# A nanobody against a DUF1233 family excisionase

The surface this nanobody covered combined an acidic helical stretch, a loop presenting histidine and glutamate, and a helix face with both polar and greasy side chains. It belonged to a DUF1233 family excisionase from Alkalinema sp. RU_4_3.

Target sequence: MNRDLMRGSEVRALLGISKKTLQRYRDDDWHEGIHYFKPKQQCYYNRPLIEDWIRNHGSDPAAHQRAMEAWLKANQTQKRSRG

Starting nanobody (VHH): QVQLVESGGGLVQAGDSLRLSCAASGRLSDFKAVAWFRQAPGKEREFVAAIGIRSGITYYADSVRGRFTISKDNAKNTVNLRMNSLKSEDTAIYYCAANERKKSGYPGSEESYDYWGQGTQVTVSS

The two are predicted to dock like this:
């Protein structure tokens, strides 16, 4: 498993949150294709961006926005530019 | 079908403030994000600002950060863009865009949005 990808149980352990709270973060705070990926029925989570979100989302939201943009650019996700 | 209608555009002087409003035919709570994009003549449409409807998280292009403020008004069912310290470079047609809660993607990307308004002109003279 890529160390930069986490399973839901690993995210819950990292953040100390319930399954319900994890779902709420996906629905409200996080963005598919950035913070998490759902290739089939299970979600995989982008560890670097989840960790950045923990550190910066509340205190420096601009820093987290830049981290998301940098990740998108570096991973050539321009193929996701289709609407 | 969701309809978005922008209002508040006009002709102003550099340094002035202006407030744009985006009215939605459906409830704001049905969207994940609402955004403003703009297109100047001869240029590609570019991201301006976005707000996550339930999270309240805001996103800004660097060129407007600190000068523009995006907010939502649940009572009026609108998303507003207050634009302070306007510059001639802000001259553009401003578009409101929204996506449904099930759709996701980076809020600063055009492809994240399903619904678009027809735009409102903002002209900033020197």
């Amino acid at each position: 498993m890529n160390r930069d990808l986490m399973r839901g149980s690993e995210v819950r352990a990292l953040l100390g949150i319930s399954k319900k709270t994890l779902q709420r973060y996906r629905d409200d705070d996080w963005h598919e294709g950035i913070h998490y990926f759902k290739p089939k029925q299970q979600c995989y989570y982008n560890r670097p961006l989840i960790e950045d979100w923990i550190r910066n989302h509340g205190s420096d939201p601009a820093a987290h926005q830049r981290a998301m943009e940098a990740w998108l650019k570096a991973n050539q996700t321009q193929k996701r530019s289709r609407g | 079908q969701v309809q978005l209608v922008e209002s508040g555009g006009g002709l102003v002087q550099a340094g002035d403030s202006l407030r744009l409003s985006c009215a939605a035919s459906g409830r704001l709570s049905d969207f994940k994000a609402v955004a403003w994009f703009r297109q100047a003549p001869g240029k590609e449409r570019e991201f301006v600002a976005a707000i996550g409807i339930r999270s309240g998280i805001t996103y800004y292009a660097d060129s407007v950060r600190g000068r523009f403020t995006i907010s939502k008004d649940n009572a009026k069912n609108t998303v507003n863009l207050r634009m302070n310290s306007l510059k001639s470079e802000d001259t553009a047609i401003y578009y409101c865009a929204a996506n449904e809660r099930k759709k996701s993607g980076y809020p600063g990307s055009e492809e994240s949005y399903d619904y678009w308004g027809q735009g409102t002109q903002v002209t900033v003279s020197s």

All structures and outcomes here came from computation, and none was measured in an experiment. At each step, a script made mutations in the incumbent, the best binder so far. Numbering runs sequentially along each chain and follows no antibody scheme.

## CDR2 and CDR3 around the target's loop

The first step combined p.Tyr59Asn in CDR2 with p.Pro107Tyr in CDR3. Tyr59 had hydrogen-bonded to target His31 and packed against Gln65 and Met68, while Pro107 rested on His31. The pair was predicted to destabilize the complex severely. No reliable pose emerged, so I could only suspect that changing both of these His31 partners was too disruptive.

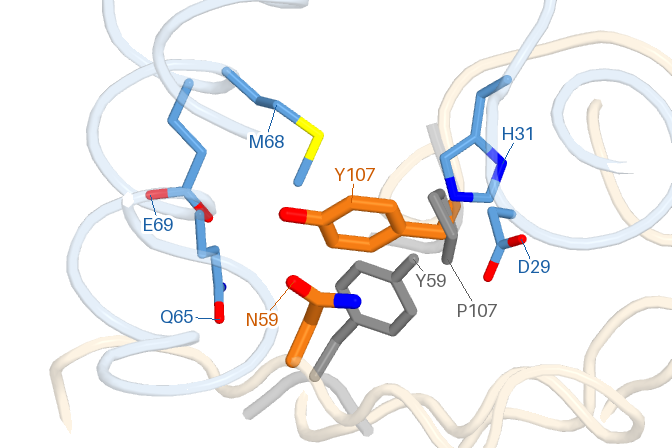
Close-up of p.Tyr59Asn and p.Pro107Tyr near target His31, Gln65 and Met68, with old side chains gray, new ones orange and target residues blue. These views use one predicted model apiece and draw its polar contacts as dashes; the description keeps to bonds found in a majority of the models.

Next came p.Arg54Lys and p.Ser55Asp in CDR2. Arg54 had leaned on target Asp28, and Ser55 had bonded to that residue's backbone and packed on Asp29. My read of the prediction was a probable loss in affinity. Lys54 formed a salt bridge with Asp28, but Asp55 put negative charge beside Asp29, and binder Ile57 lost touch with target His57. Repulsion plausibly outweighed the new bridge.

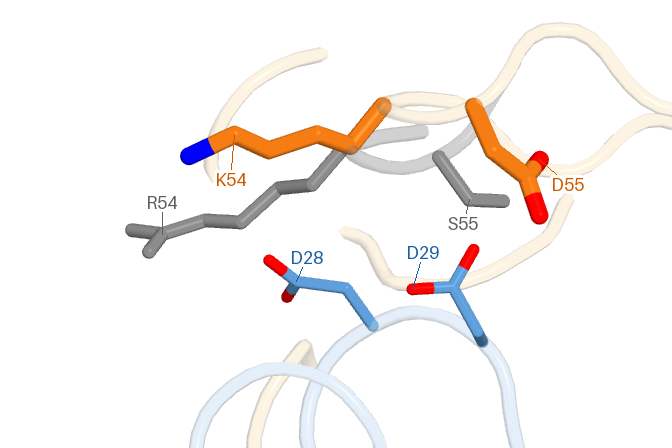
The mutations p.Arg54Lys and p.Ser55Asp beside target Asp28 and Asp29.

In CDR3, p.Lys103Arg changed a residue with no steady target contact, and p.Ser104Gly removed one that packed on target Glu32 and bonded to its backbone. Binding rose, per the model, and this became the incumbent. Arg103 still had no steady partner and Gly104 only grazed Glu32, but binder Gly105 gained a backbone-to-backbone hydrogen bond with Glu32. Glycine's flexibility may have let the loop settle, although neither mutation was tested alone.

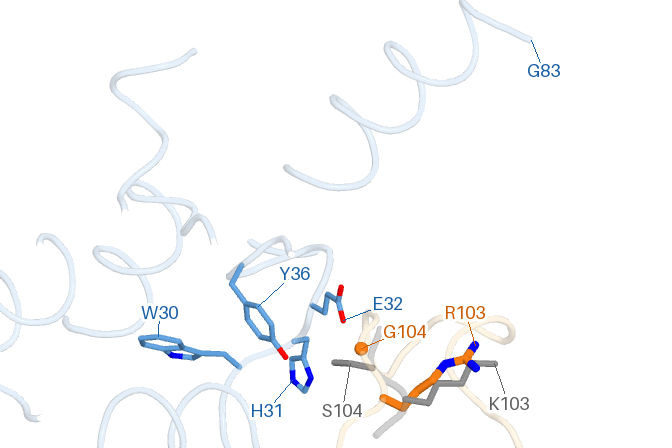
The mutations p.Lys103Arg and p.Ser104Gly near target His31 and Glu32.

The following step paired p.Gly104Thr, at that light Glu32 contact, with p.Tyr106Trp. Tyr106 had packed against target Ile34, Met68, Glu69 and Leu72 and hydrogen-bonded to Gln65 and Glu69. The computed outcome was a much less stable complex. Trp106 kept the packing without those bonds. Thr104 bonded to Glu32, while binder Gly105 switched its bond from Glu32 to His31. Losing the tyrosine hydroxyl, disturbing the backbone, or both could have been responsible.

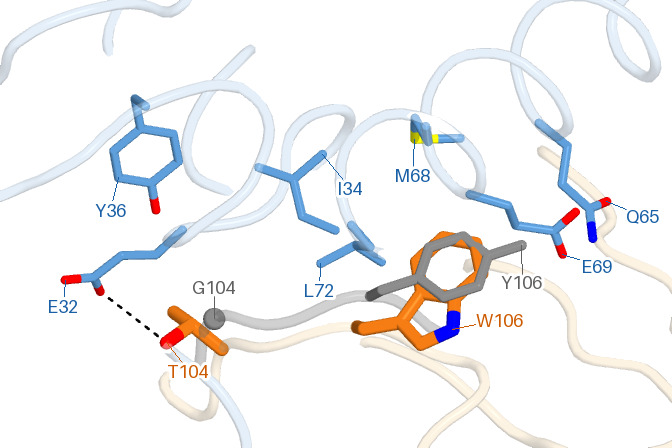
The mutations p.Gly104Thr and p.Tyr106Trp among target Glu32, Ile34, Gln65, Met68, Glu69 and Leu72.

## The acidic stretch and the helix face

The mutation p.Lys32His replaced a CDR1 lysine bonded to the backbones of target Arg26 and Trp30, while p.Arg54Thr shortened a contact with Asp28. Going by the model, affinity probably fell. Thr54 still packed on Asp28, but His32 bonded to and packed against target His31 instead. Histidine likely lacked the reach of lysine, and both changes removed positive charge near an acidic surface.

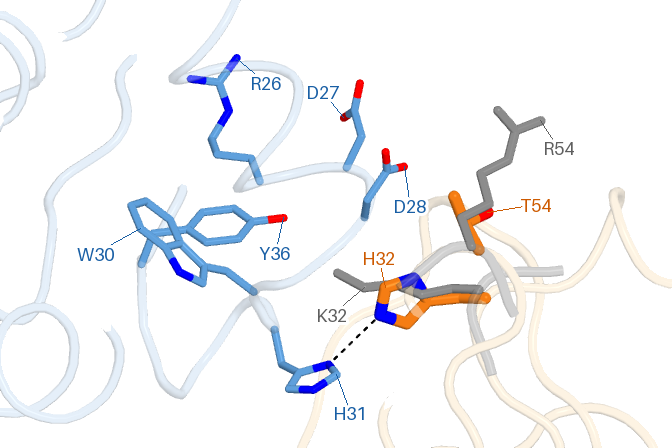
The mutations p.Lys32His and p.Arg54Thr near target Arg26, Asp28, Trp30 and His31.

Then p.Gly105Asn and p.Tyr106Phe altered the backbone partner of target Glu32 and the ring on the helix face. Predicted binding dropped sharply. Phe106 preserved the packing but could not bond to Gln65 or Glu69, and Asn105 bonded through its backbone to His31 instead. Binder Lys32 picked up target Asp27 and Asp28, while binder Ser55 left Asp29. As with tryptophan, aromatic packing alone seemed insufficient, though Asn105 may have shared the blame.

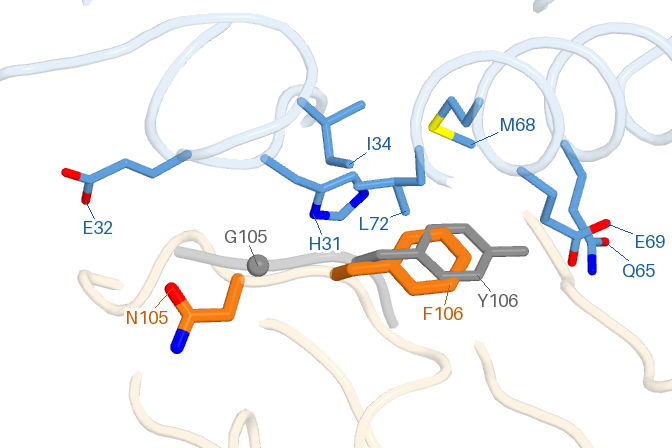
The mutations p.Gly105Asn and p.Tyr106Phe among target His31, Glu32, Gln65, Met68 and Glu69.

With p.Lys32Arg and p.Tyr106Thr, the step changed the lysine holding the target's Arg26 and Trp30 backbones and the tyrosine spanning Ile34 and the helix. The model predicted strong destabilization. It found no dependable pose from which to read contacts. Threonine was probably too small to cover the tyrosine's patch, and the arginine's own effect remained unknown.

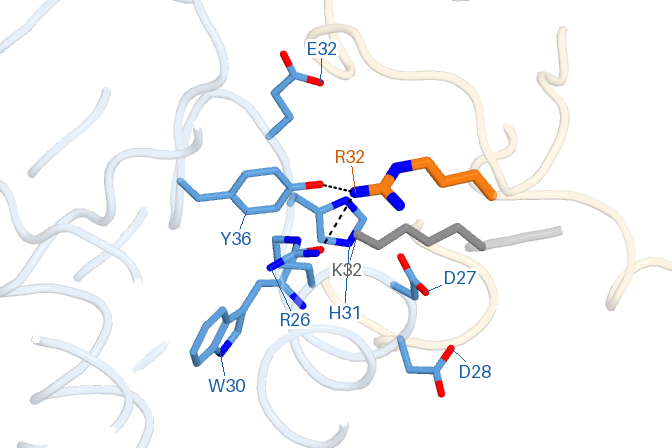
The mutation p.Lys32Arg near target Arg26, Asp28 and Trp30.

Both p.Arg101Lys and p.Gly105Arg lay in CDR3. In the incumbent, Arg101 formed a salt bridge with target Asp28, and Gly105 bonded to the Glu32 backbone. I read the prediction as a likely loss of affinity. Lys101 made no steady contact, and Arg105 merely brushed His31 and Glu32. Binder Arg54 took over the bridge and binder Gly104 the backbone bond, but these substitutes apparently fell short.

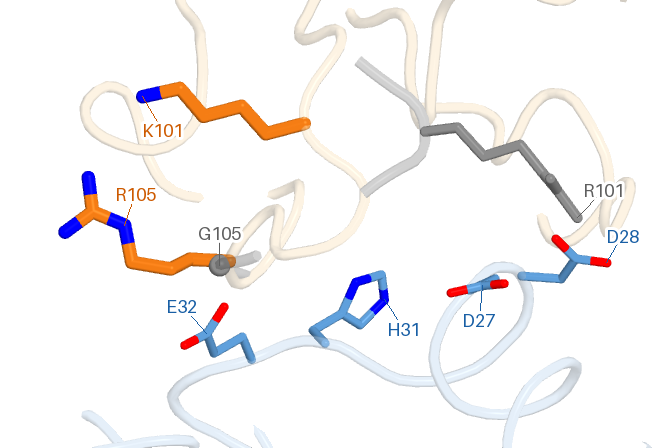
The mutations p.Arg101Lys and p.Gly105Arg near target Asp28, His31 and Glu32.

## Around target His31 and Asp29

The pair p.Arg101Gln and p.Pro107Ala replaced the arginine bridging to target Asp28 and the proline lying on His31. Binding fell steeply in the model. Gln101 had no steady partner, and Ala107 scarcely reached His31. The binder also lost contacts with target Arg26, Asp29 and the Glu32 backbone, despite new ones to His31 and a bridge from its Asp62 to target Arg66. Lost charge and a looser CDR3 were both plausible causes.

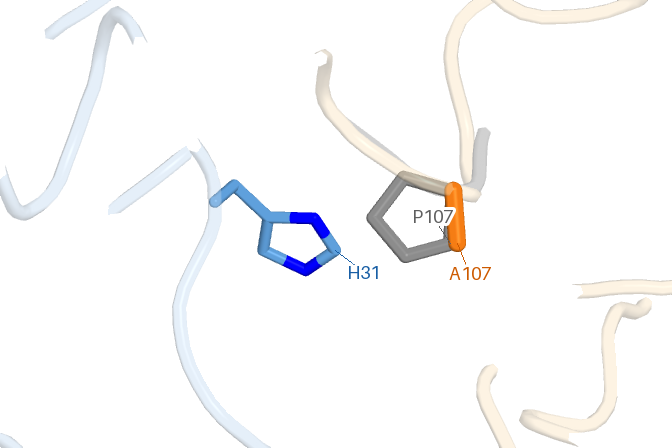
The mutation p.Pro107Ala beside target His31.

Next, p.Ser55His and p.Pro107Ser changed residues packed against target Asp29 and His31, respectively. The complex was predicted to be far less stable. Without a trustworthy pose, contacts could not explain it, though serine would lack the proline ring that restrains the backbone.

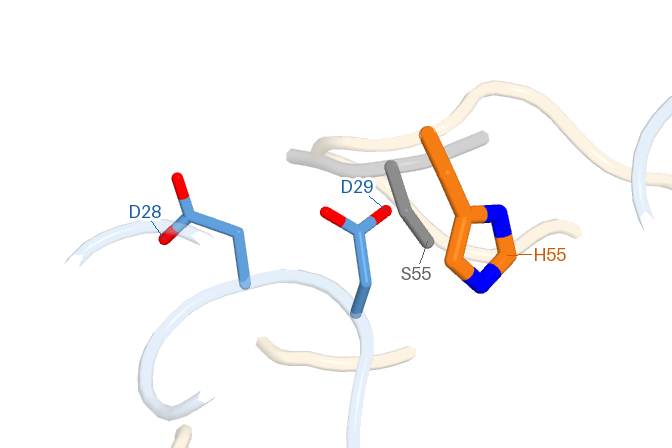
The mutation p.Ser55His beside target Asp28 and Asp29.

The mutations p.Gly105Ile and p.Tyr106Leu put aliphatic side chains where glycine had bonded to target Glu32 and tyrosine to Gln65 and Glu69. My reading of the model was a large probable loss in affinity. No convincing pose was found. Leucine could not supply the hydroxyl's bonds, and branched isoleucine may have hindered the backbone's approach.

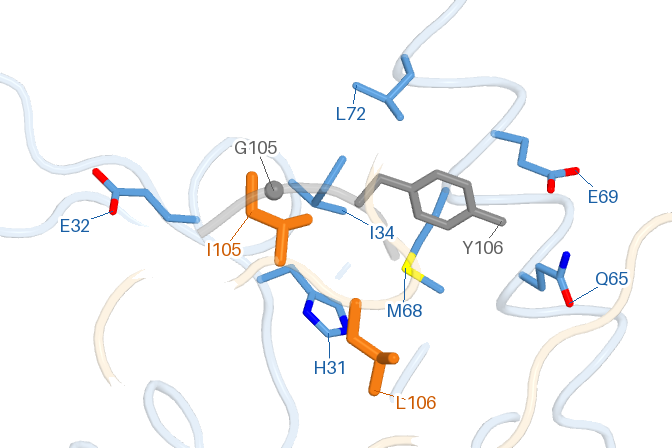
The mutations p.Gly105Ile and p.Tyr106Leu, laid onto the earlier design's pose, near target Glu32, Gln65, Met68 and Glu69.

Phenylalanines arrived with p.Ser55Phe and p.Gly105Phe, replacing small residues against target Asp29 and the Glu32 backbone. Modelled binding dropped heavily. Again the placement was uncertain, but greasy rings seemed an unlikely match for such polar neighbors.

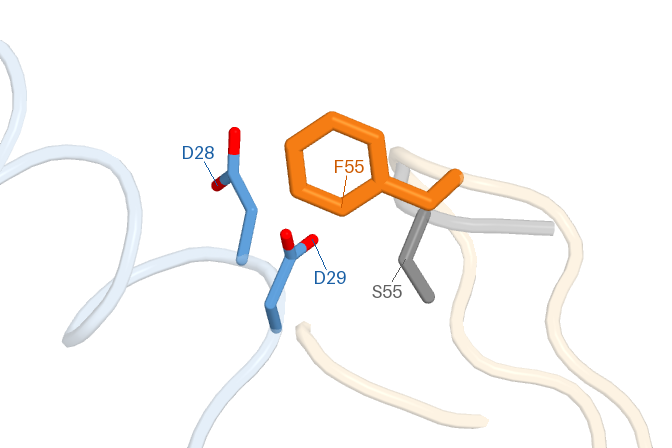
The mutation p.Ser55Phe, laid onto the earlier design's pose, beside target Asp28 and Asp29.

Another step combined p.Ser55His, at the contact with target Asp29, and p.Gly104Tyr, where glycine skimmed Glu32. The predicted effect was destabilizing. The pose shifted, with His55 bonding to Asp28 and Tyr104 packing on His31 and bonding to the Glu32 backbone. Binder Arg54 and Asp62 gained salt bridges, but binder Lys32 lost its backbone partners and Gly105 traded Glu32 for His31. The new contacts seemingly did not repay those displaced.

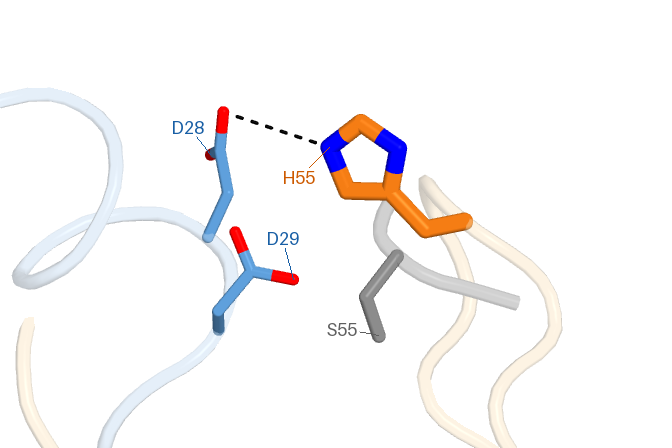
The mutation p.Ser55His near target Asp28 and Asp29.

## CDR2 and its neighbors along the acidic stretch

The mutation p.Ala33Asn changed a CDR1 residue with no steady contact, while p.Ser55Arg changed the serine against target Asp29. I read the computed result as a probable gain in affinity, and the pair entered the incumbent. Asn33 lightly touched target His31, and Arg55 packed on Asp28 and Asp29, forming a salt bridge with the latter. Complementary charge may have helped, but its share could not be separated from that of Asn33.

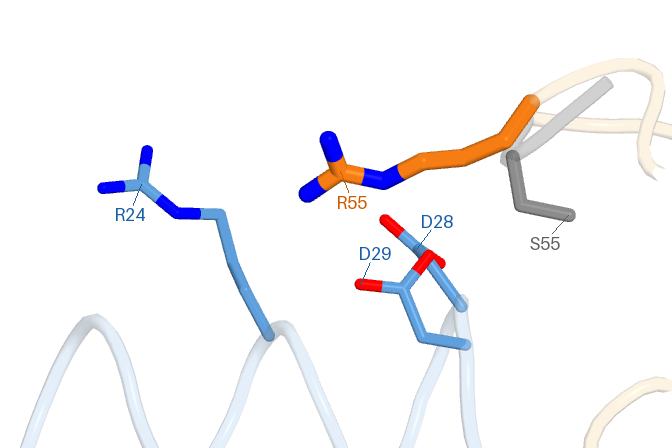
The mutation p.Ser55Arg near target Arg24, Asp28 and Asp29.

Then came p.Arg54Gln and p.Pro107Gln. Arg54 now both packed on and bridged to target Asp28, and Pro107 still lay on His31. Binding dropped greatly, per the model. Gln54 kept only the packing, and Gln107 bonded to His31 in a shifted pose. Binder Tyr59 lost its bond to His31, and framework Arg65 its bond to target Gln65. New packing by binder Lys32 and Ile57 apparently could not offset this, and proline may have been holding the arrangement together.

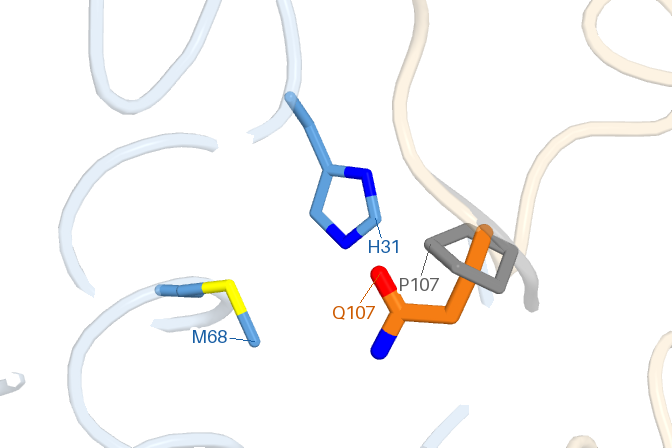
The mutation p.Pro107Gln beside target His31 and Met68.

In CDR2, p.Arg55Ser gave up the salt bridge to target Asp29, and p.Ile57Thr replaced an isoleucine packed on the same aspartate. The pair was predicted to stabilize the complex and was carried forward. Ser55 packed on Asp29, while Thr57 hardly touched it. The contacts did not explain the gain, though a smaller, polar residue at 57 might suit a charged neighbor. The Arg55 bridge was evidently dispensable in this setting.

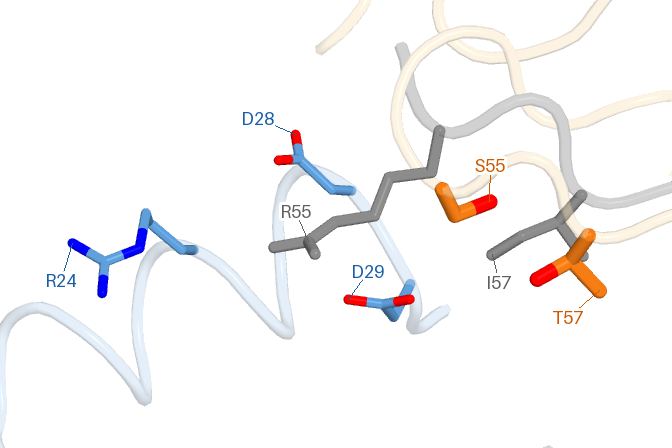
The mutations p.Arg55Ser and p.Ile57Thr near target Arg24, Asp28 and Asp29.

The mutations p.Arg54Tyr and p.Gly104Asn replaced the arginine packed on target Asp28 and the glycine grazing Glu32. My read of the model was that affinity probably declined. Tyr54 kept the packing, Asn104 bonded to target Tyr36 and the Glu32 backbone, and binder Lys32 reached the Asp27 backbone. However, binder Gly105 lost its bond to Glu32, as it had with threonine or tyrosine at 104. That loss, or the missing charge at 54, may have been the cost.

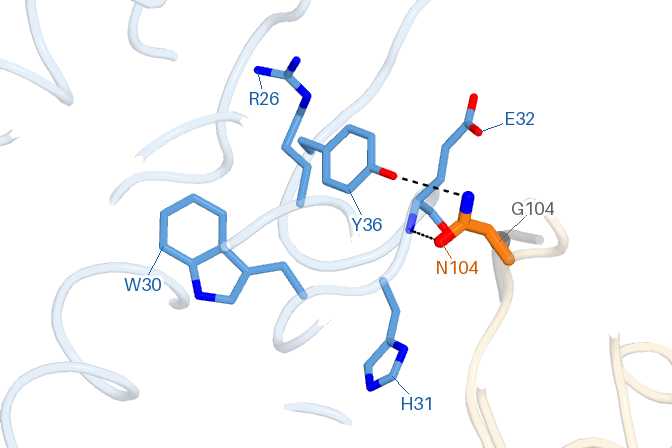
The mutation p.Gly104Asn near target His31, Glu32 and Tyr36.

## The whole interface

The best design carried p.Ala33Asn, p.Ile57Thr, p.Lys103Arg and p.Ser104Gly, with position 55 back at serine. Its interface was confidently modelled, and its predicted binding was far better than the starting design's.

Final sequence: QVQLVESGGGLVQAGDSLRLSCAASGRLSDFKNVAWFRQAPGKEREFVAAIGIRSGTTYYADSVRGRFTISKDNAKNTVNLRMNSLKSEDTAIYYCAANERKRGGYPGSEESYDYWGQGTQVTVSS

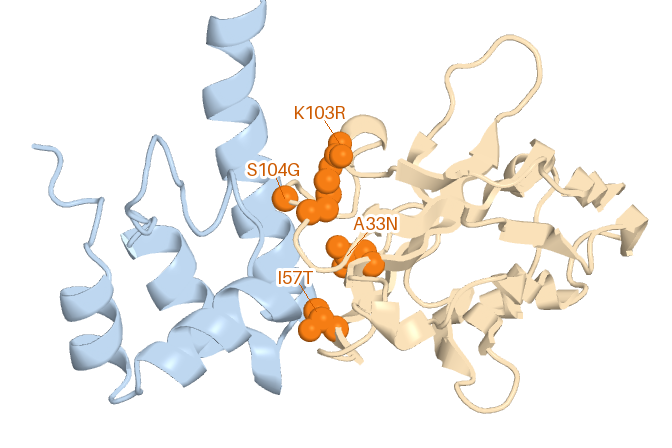
The final complex, with the target pale blue, the binder pale orange and side chains that differ from the start shown as orange spheres.

Because mutations came in pairs, preferences at single positions remained inferences. On the target's helix face, the predictions favored binder Tyr106, with a ring to cover Ile34, Met68 and Leu72 and a hydroxyl for Gln65 and Glu69. Binder Tyr59 and Pro107 held target His31, while the binder's Tyr60 backbone and Arg65 bonded to Gln65. Beside target Glu32, the predictions favored glycines at 104 and 105, which seemed to let the backbones meet.

Along the acidic stretch, they favored positive binder residues: Lys32 for the Arg26 and Trp30 backbones, and Arg54 and Arg101 for Asp28. Near target Asp29, serine or arginine served at 55, and the best design paired serine with threonine at 57.

The predictions argued against an acid or an aromatic ring at 55, side chains at 104 or 105, and replacing Tyr106 or Pro107. They also cautioned against adding hydrogen bonds at the expense of those already holding the pose.